# Reading a minibinder interface with the UPF0102 protein ISS27_00115

The starting design is a 74-residue minibinder that lays one face of its β-sheet against a helix of its target, the bacterial UPF0102 protein ISS27_00115, while its first strand pairs with a target strand. None of these binders has been made or assayed, so every structure and binding effect is a prediction.

Target sequence: MVVVFCTGRVSPVSKERLRLATCTESMAAEFLQKNGYRIIARNYRCGFGEIDIIASERRTICFVEVKARRSARFGLPEEAITDLKKRHITKTALAYLKDKKLNSQKLRFDVLSITYLDQRPQIRLIRDAFSLGGHYSY

Starting binder sequence: MKQKPVIAQASENNYLIALDGGYWISITKTGLIYYDPDDEIAAEAKNKKQIVKVLSELFSEKDKQKVLKVVYNQ

Backbone model:
């Protein structure tokens, strides 16, 4: 997003947070595109929550959660997405499908983890990171 | 009462159904959970007979058969 400063100034901390968020979103989108995804929407919101990136990979609609960490502490495991967050993402995804009248679609929930180290981010794509249907598969 | 289901396949054996008002369903061949808008369980089914009963309460006969065809006949 464009930052306008000609009539007002954003604080240094807010300006840095905006730059990091913008860079992370652009980096996530570029990485997904290079990995065979077609971006459909970004920052989709409804009353149930939000989804960072909606994309397709072949014939699957992928709802992507982008997680970013600035870390001076390497070796720590990636934090899991809470059950509450999973439900919010799922409900938001279903609202999207209903809003766009997209019936009989295959969907998947992915995570793109970006860890900012020194000069180079580490990006990890986790396809099919969670599924609410697993409780009843057996 | 007369819901129009939007069905999505979440895995090989699991389907999600979007409903009006923020209600939704997770369904397999052997089980169904019907969620209210706060993600609380409003109904649960643990076999096909119970699944058919819940679907009959939510959908017209036509839409119920569409759901059953997707889940069971693929």
């Amino acid at each position: 997003m464009v930052v306008v400063f000609c009539t007002g100034r954003v604080s240094p901390v807010s300006k840095e947070r905006l730059r990091l968020a913008t860079c992370t979103e652009s980096m996530a989108a570029e990485f997904l595109q290079k990995n065979g995804y077609r971006i459909i929407a970004r920052n989709y919101r409804c009353g149930f929550g939000e989804i960072d990136i909606i994309a397709s990979e072949r014939r699957t609609i992928c709802f992507v959660e982008v997680k970013a960490r600035r870390s001076a502490r390497f070796g720590l495991p990636e934090e899991a997405i809470t059950d509450l967050k999973k439900r919010h993402i799922t409900k938001t995804a279903l609202a999207y499908l209903k809003d766009k009248k997209l019936n009989s679609q295959k969907l998947r929930f992915d995570v793109l983890s970006i860890t900012y180290l020194d000069q180079r981010p580490q990006i990890r794509l986790i396809r099919d990171a969670f599924s609410l249907g697993g409780h009843y598969s057996y | 009462m007369k819901q129009k289901p939007v069905i999505a396949q979440a895995s090989e054996n699991n389907y999600l159904i979007a409903l009006d008002g923020g209600y939704w369903i997770s369904i397999t061949k052997t089980g169904l959970i019907y969620y209210d808008p706060d993600d609380e369980i409003a109904a649960e089914a643990k076999n096909k007979k119970q699944i058919v009963k819940v679907l009959s309460e939510l959908f017209s006969e036509k839409d119920k058969q569409k759901v059953l065809k997707v889940v069971y006949n693929q």

The binder's Ile7 and Gln9 make the strand pairing, hydrogen-bonding through their backbones to the target stretch from Asn103 to Leu107. Binder side chains Val6, Ala8, Leu16, Ala18 and Trp24 cover a largely hydrophobic patch around target Leu94, Leu97 and Leu107. At its margins, binder Asp20 forms a salt bridge with target Lys98, and binder Asp39 does the same with target Arg87 and Lys91.

Each design below is built from, and compared with, the best one so far, called the template.

## The pairing strand and the loop beside the target helix

I7P is predicted to diminish binding sharply. In the template, binder Ile7 makes backbone hydrogen bonds to target Asn103 and Ser104; with proline there, the binder cannot be placed reliably. Proline lacks an amide hydrogen and restricts the backbone, so it probably disrupts the pairing strand.

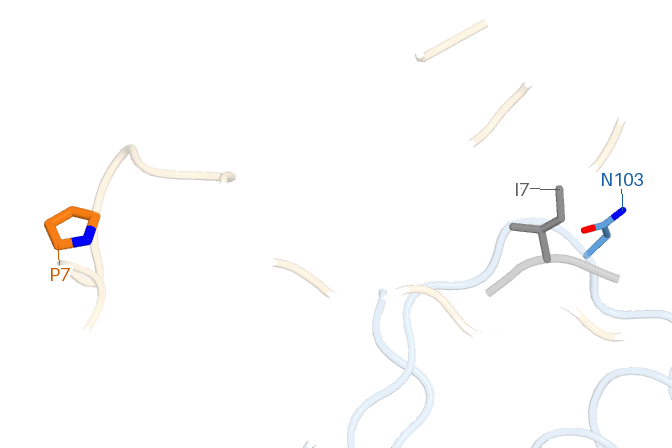
I7P laid onto the template's pose near target Asn103, with the old side chain in gray, the new one in orange and the target's residues in blue. These views use one predicted model apiece and draw its polar contacts as dashes; the discussion ignores those that don't recur across predictions.

Together, A10S, I33F and P37G leave predicted binding about the same, and the template stays. Binder Ser10 rests against target Leu107, which alanine only grazes, and Phe33 trades a marginal contact with target Tyr136 for packing against Gly134 and His135. Binder Gly37 keeps proline's hydrogen bond to target Lys91, which needs only the backbone. Added contacts do not always bring a predicted gain.

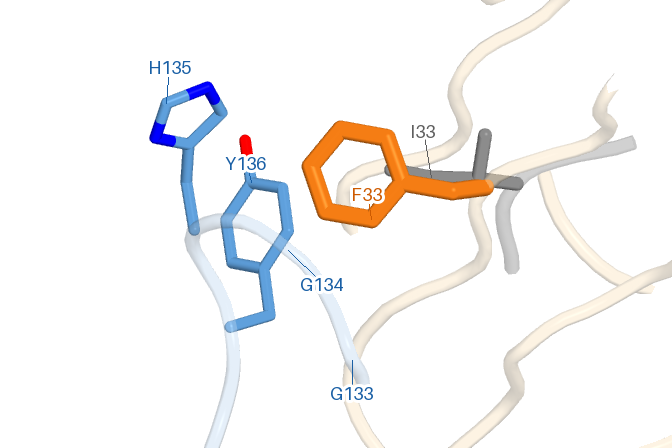
I33F beside target Gly133, Gly134, His135 and Tyr136.

The replacement D39N is predicted to boost binding, and it enters the template. This binder loop residue gives up its salt bridges to target Arg87 and Lys91, but still lies against Arg87 and now hydrogen-bonds to it through the backbone. Elsewhere, binder Trp24 reaches target Arg87, Leu16 reaches target Thr90, and Asn14 bonds to the backbone of target Gly133, although Val6 loses target Leu97. The neutral amide may let the sheet settle more favorably against the helix.

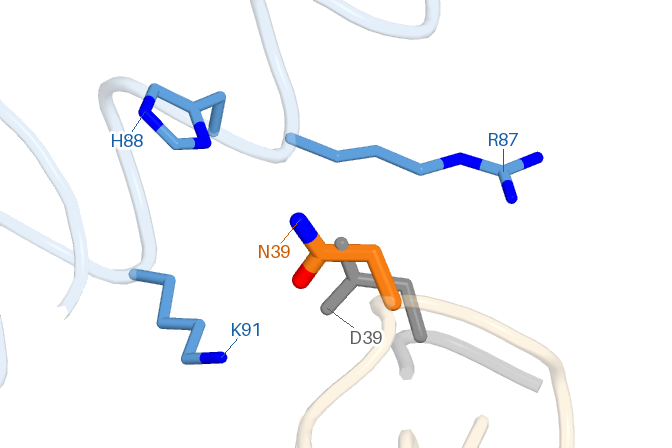
D39N with target Arg87, His88 and Lys91.

With Y35D, predicted binding diminishes, so the tyrosine is kept. Binder Tyr35, on the fourth strand, lies against target Arg87, whereas aspartate forms a salt bridge with it. Binder Val6 regains target Leu97, but Asn14 loses target Gly133 and Leu16 loses target Thr90. An aromatic ring offers arginine a broad surface, which seems more useful here than an opposite charge.

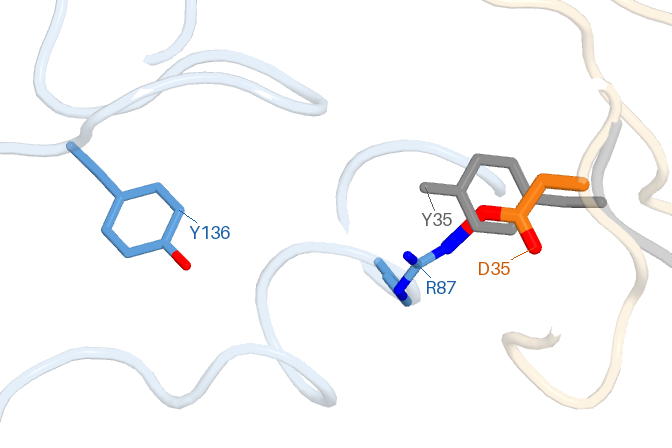
Y35D with target Arg87 and Tyr136.

## The sheet face and its borders

A design combining L16M, I33V and E44L is predicted to diminish binding. On the binder's second strand, Met16 keeps leucine's contacts with target Thr90, Leu94 and Leu107 and extends to Phe109 and Leu132. Binder positions 33 and 44 meet target Tyr136 much as before, while Asn14 loses its hydrogen bond to target Gly133. That loss or methionine's flexibility could contribute, but the replacements cannot be judged separately.

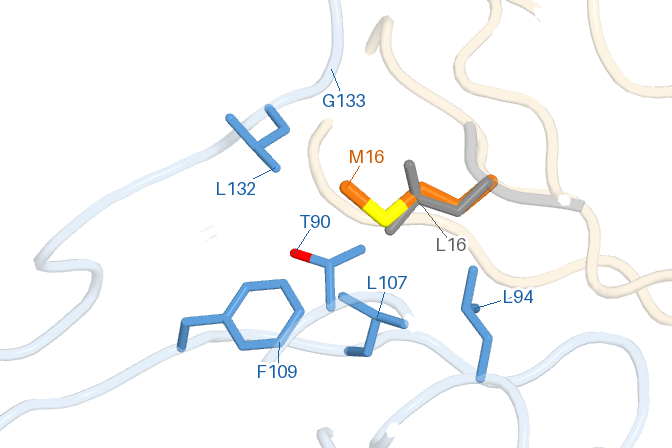
L16M among target Thr90, Leu94, Leu107, Phe109 and Leu132.

P5I, D20L and S26A together are predicted to diminish binding greatly, and no dependable bound arrangement emerges. In the template, binder Pro5 and Ser26 only brush the target, while Asp20 pairs with target Lys98. Leucine cannot make that salt bridge, but changes to the binder's own loop or sheet could matter as much.

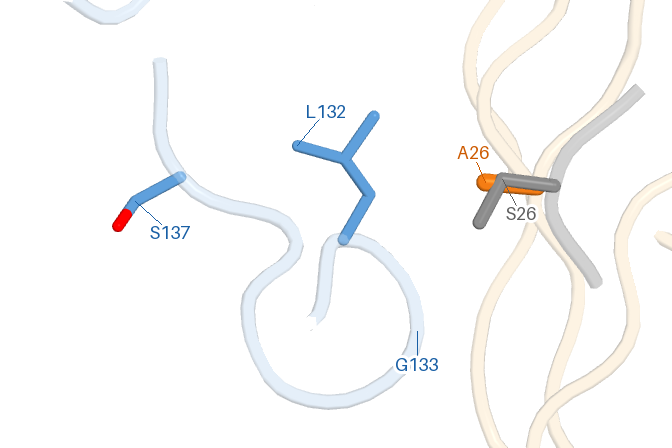
S26A near target Leu132, Gly133 and Ser137.

Predicted binding holds roughly steady with K4T, I7F and I33K, which are not adopted. Binder Phe7 preserves the backbone bonds to target Asn103 and Ser104, so another large hydrophobic residue appears acceptable there. Binder position 4 has no lasting contact in either form, Lys33 loses isoleucine's packing against target Tyr136, and Gly22 gains a backbone bond to target Lys91.

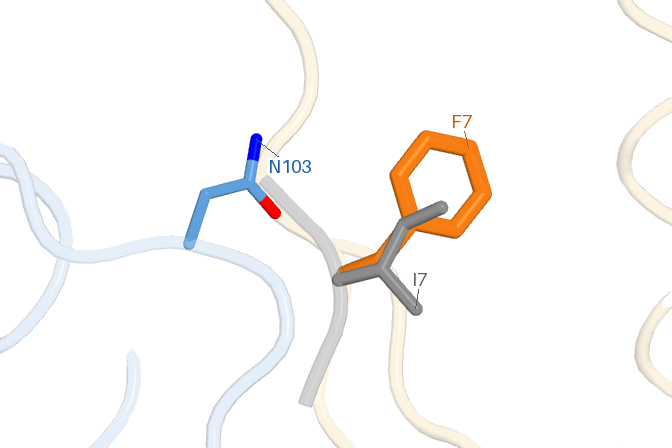
I7F next to target Asn103.

The pair A18L and D20N has little effect on predicted binding, leaving the template unchanged. Binder Leu18 retains alanine's contacts with target Leu94 and Lys98 and adds target Phe48 and Ala95, while Asn20 reduces the salt bridge with target Lys98 to a glancing touch. Hydrogen bonds also appear from binder Gly22 and Asn39 to target Lys91 and His88, respectively. Gains and losses may cancel; at least in this setting, the salt bridge is dispensable.

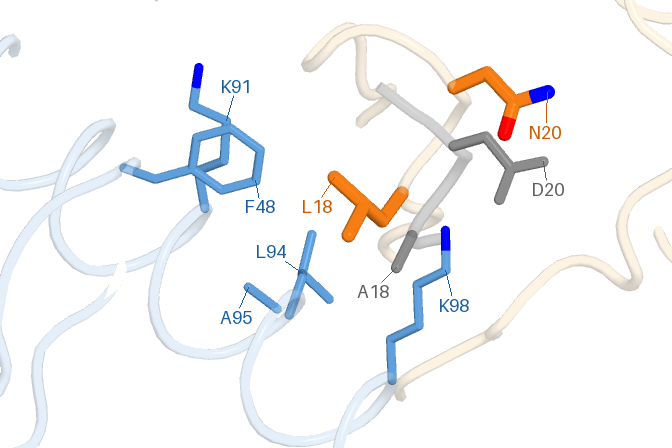
A18L and D20N with target Phe48, Lys91, Leu94, Ala95 and Lys98.

Combining L16F, A18D and P37I is predicted to diminish binding severely, with no trustworthy placement of the binder. The template's Leu16 and Ala18 both touch target Leu94, and its Pro37 backbone bonds to target Lys91. A bulky ring and a carboxylate could be hard to accommodate on that hydrophobic patch, though there are no new contacts to confirm it.

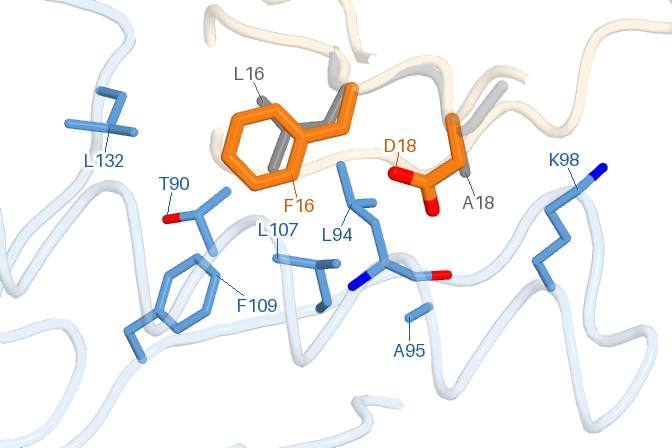
L16F and A18D laid onto the template's pose near target Thr90, Leu94, Lys98 and Leu107.

L16I with I17E is predicted to diminish binding. The binder sits differently: Ile16 keeps target Leu94 and Leu107, loses Thr90, and pairs its backbone with target Gln105. Binder Glu17 hydrogen-bonds to target Ser104, whereas the original isoleucine lightly touches target Leu94. These new bonds belong to a different, apparently less favorable arrangement, so they cannot be read as additions to the old one.

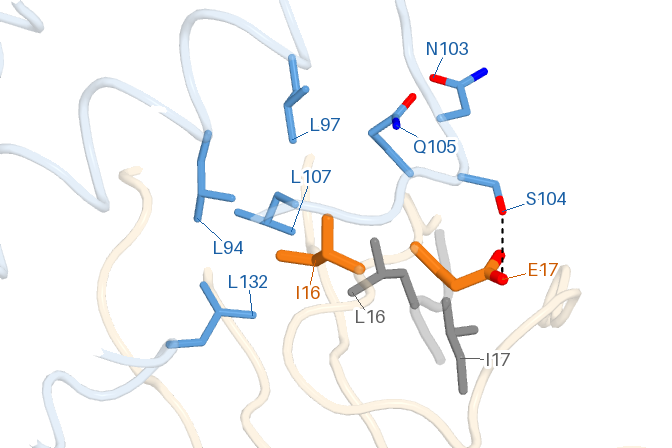
L16I and I17E, with the old binder laid onto the new pose, near target Leu94, Ser104, Gln105 and Leu107.

## Along the first strand

For Q9W with W24M, the prediction is greatly diminished binding, and the binder's position becomes uncertain. In the template, Gln9 pairs with the backbone of target Gln105 and Leu107 and rests against Lys106. Binder Trp24 spans target Arg87, Thr90, Lys91, Leu94 and Leu132. Methionine is unlikely to cover that surface as well, but the bulk added at position 9 could also be responsible.

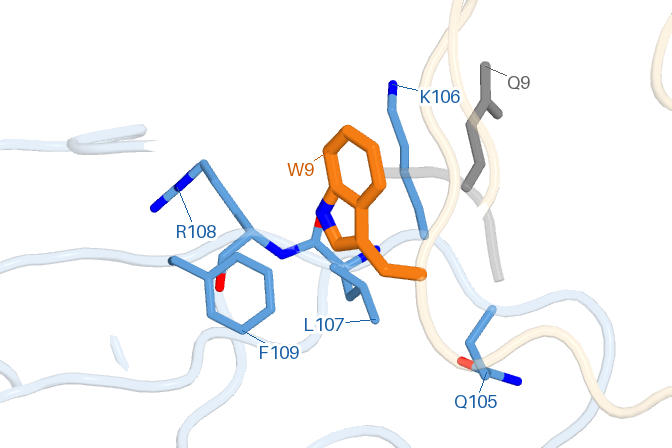
Q9W laid onto the template's pose along target Gln105 to Phe109.

A10H and V70K together are predicted to boost binding, and both join D39N in the template. Where alanine hardly reaches target Leu107, binder His10 fits against target Leu107, Phe109 and Ser131 and hydrogen-bonds to the backbone of Phe130. Lys70, on the binder's second helix, just reaches target Ser104, where valine has no lasting contact. Binder Val6 recovers target Leu97, and Asn14 leaves target Gly133. Histidine's polar ring plausibly suits this mixed surface, although its effect is not isolated.

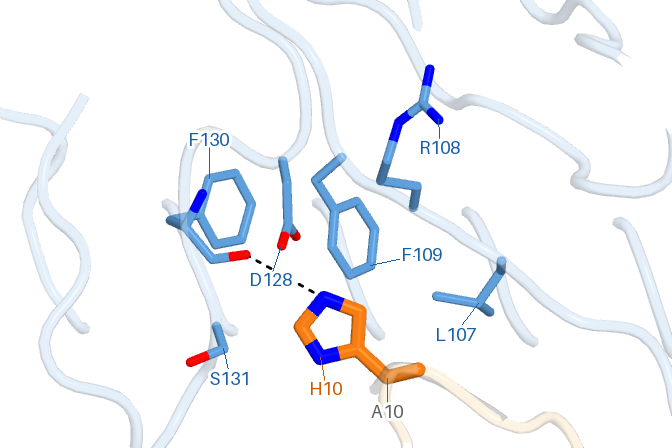
A10H with target Leu107, Phe109, Phe130 and Ser131.

On its own, Q9D is predicted to diminish binding. Binder Asp9 keeps the backbone pairing and the contact with target Lys106, and only a backbone bond from binder Pro5 to target Asn103 disappears. The contacts explain little here. Aspartate is generally a poor strand former, which may outweigh any attraction to the neighboring lysine.

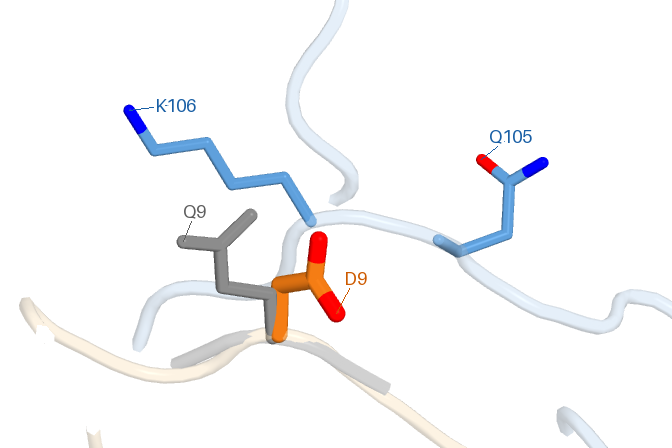
Q9D beside target Gln105 and Lys106.

The design carrying A8R and K70M is predicted to diminish binding steeply and yields no reliable complex. The template's small Ala8 sits directly against target Leu107, while its Lys70 only skims target Ser104. A long, charged arginine probably fits poorly in the alanine's hydrophobic site, though a contribution from Met70 cannot be excluded.

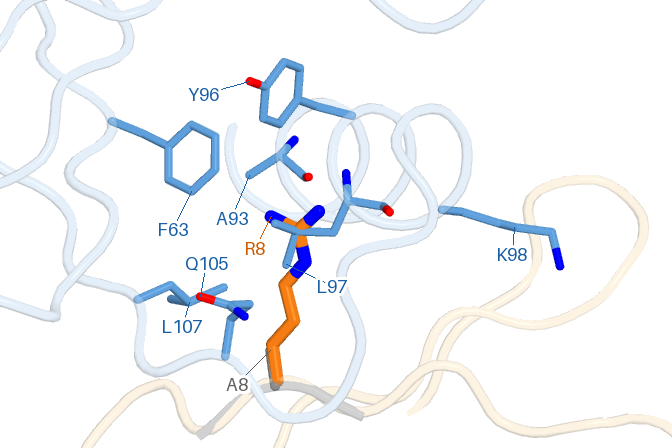
A8R laid onto the template's pose among target Phe63, Ala93, Tyr96, Leu97 and Leu107.

With I7N alone, predicted binding diminishes sharply. The binder has no clear placement, even though asparagine could in principle make isoleucine's backbone bonds to target Asn103 and Ser104. Taken with the proline and phenylalanine designs, this suggests that position 7 needs a hydrophobic, strand-favoring side chain to hold its backbone ready for pairing.

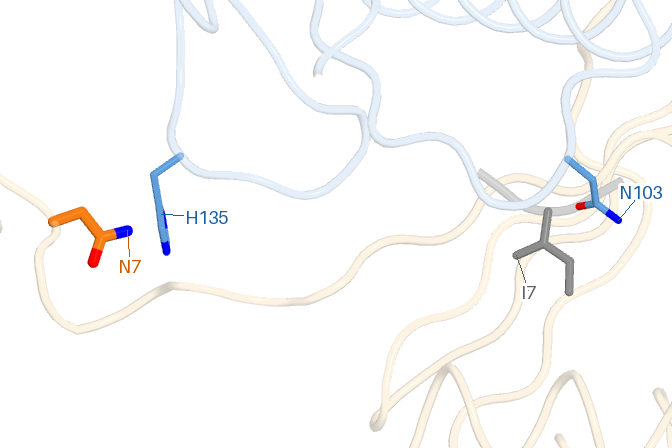
I7N laid onto the template's pose, with target Asn103 and His135.

## The hydrophobic patch and its rim

V6I, N14H and K66E are predicted to boost binding as a group, and all pass into the template. Binder Ile6 keeps valine's contacts with target Leu97 and Lys98 and adds Asn103. Binder His14 meets target Leu132, where the template's asparagine has no stable partner. Binder position 66 stays at the fringe of target Asn103, and Pro5 loses its backbone bond to that residue. Fuller coverage of the patch's rim is a reasonable explanation, but no single replacement can take the credit.

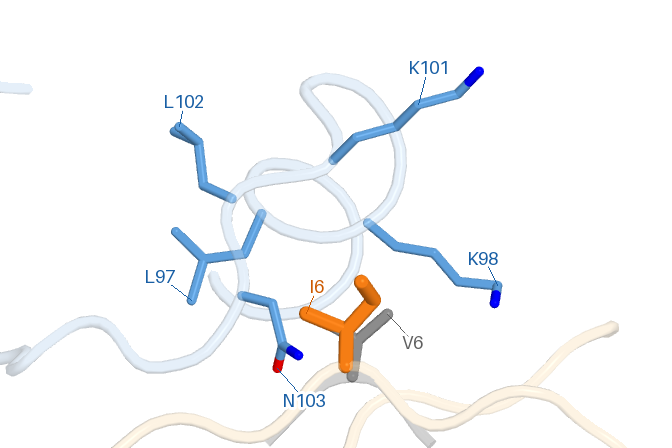
V6I with target Leu97, Lys98, Lys101, Leu102 and Asn103.

Introducing I7N, L16K and A18L is predicted to diminish binding greatly, leaving the bound arrangement unresolved. I7N has this effect alone in an earlier template, so it may suffice here. Lysine also puts a charge where binder Leu16 meets target Thr90, Leu94 and Leu107. Little can be concluded about leucine in place of binder Ala18, beside target Leu94 and Lys98, since it is tolerated alongside D20N.

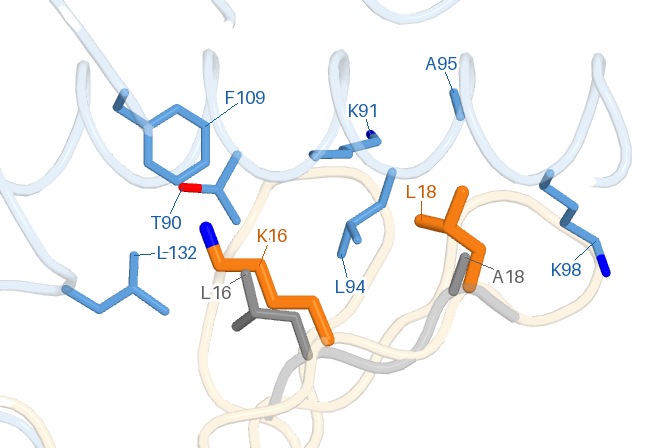
L16K and A18L laid onto the template's pose near target Thr90, Leu94, Ala95, Lys98 and Phe109.

G22Q paired with Y35T is predicted to diminish binding strongly, and neither is kept. Binder Gln22 settles against target Phe48, which glycine scarcely touches, but Thr35 loses tyrosine's contact with target Arg87 and finds no lasting substitute. As with Y35D, removing the ring may be costly, although replacing glycine could also strain the binder's backbone.

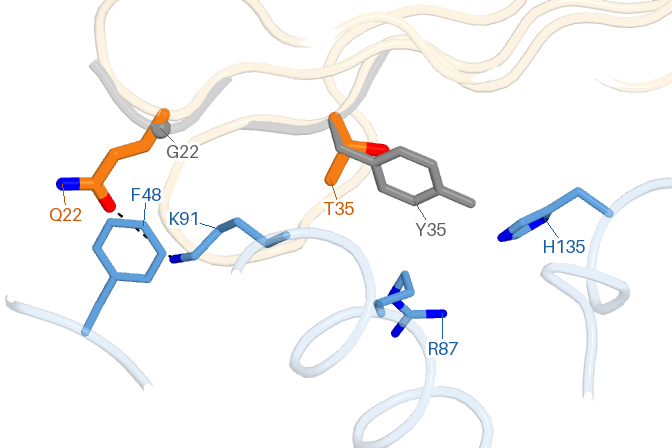
G22Q and Y35T with target Phe48, Arg87, Lys91 and His135.

## The whole interface

The best design overall carries V6I, A10H, N14H, D39N, K66E and V70K, and together they are predicted to boost binding greatly over the start. Its interface is modelled with confidence and retains the original strand pairing, with binder Lys70 now hydrogen-bonding to target Ser104.

Best binder sequence: MKQKPIIAQHSENHYLIALDGGYWISITKTGLIYYDPDNEIAAEAKNKKQIVKVLSELFSEKDKQEVLKKVYNQ

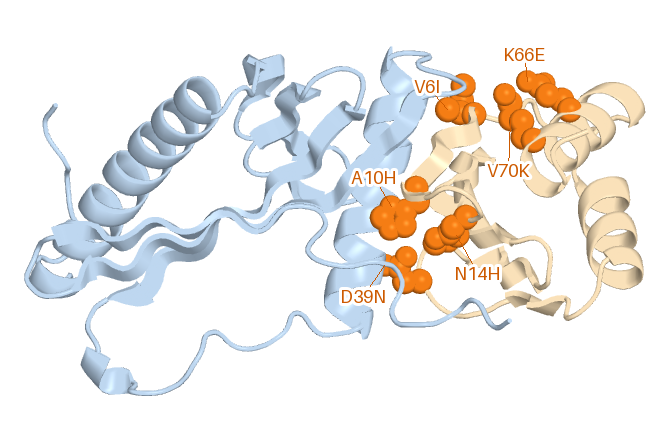
The whole complex, with the target in pale blue, the binder in pale orange and the side chains that differ from the start as orange spheres.

The predictions favor a binder whose first strand pairs with the target from Ser104 to Leu107. That strand does best with a large hydrophobic residue at position 7, a small alanine at 8 and glutamine at 9. Beside it, binder Leu16 and Trp24 cover the patch around target Leu94. Every design replacing either fares worse, though always with other replacements present.

Around that core, the predictions favor tyrosine at binder position 35 and neutral asparagine at 39, both against target Arg87. Isoleucine at 6, histidines at 10 and 14, and lysine at 70 extend the interface, with support only from combined replacements. Binder positions 18, 20 and 33 allow some variation.

They disfavor proline or asparagine at binder position 7, aspartate at 9 and loss of the ring at 35, and, less certainly, charged side chains at 8, 16 or 18. Although this face of the target is rich in lysine and arginine, the predictions reward a well-supported strand and close packing more than acidic side chains placed to match those charges.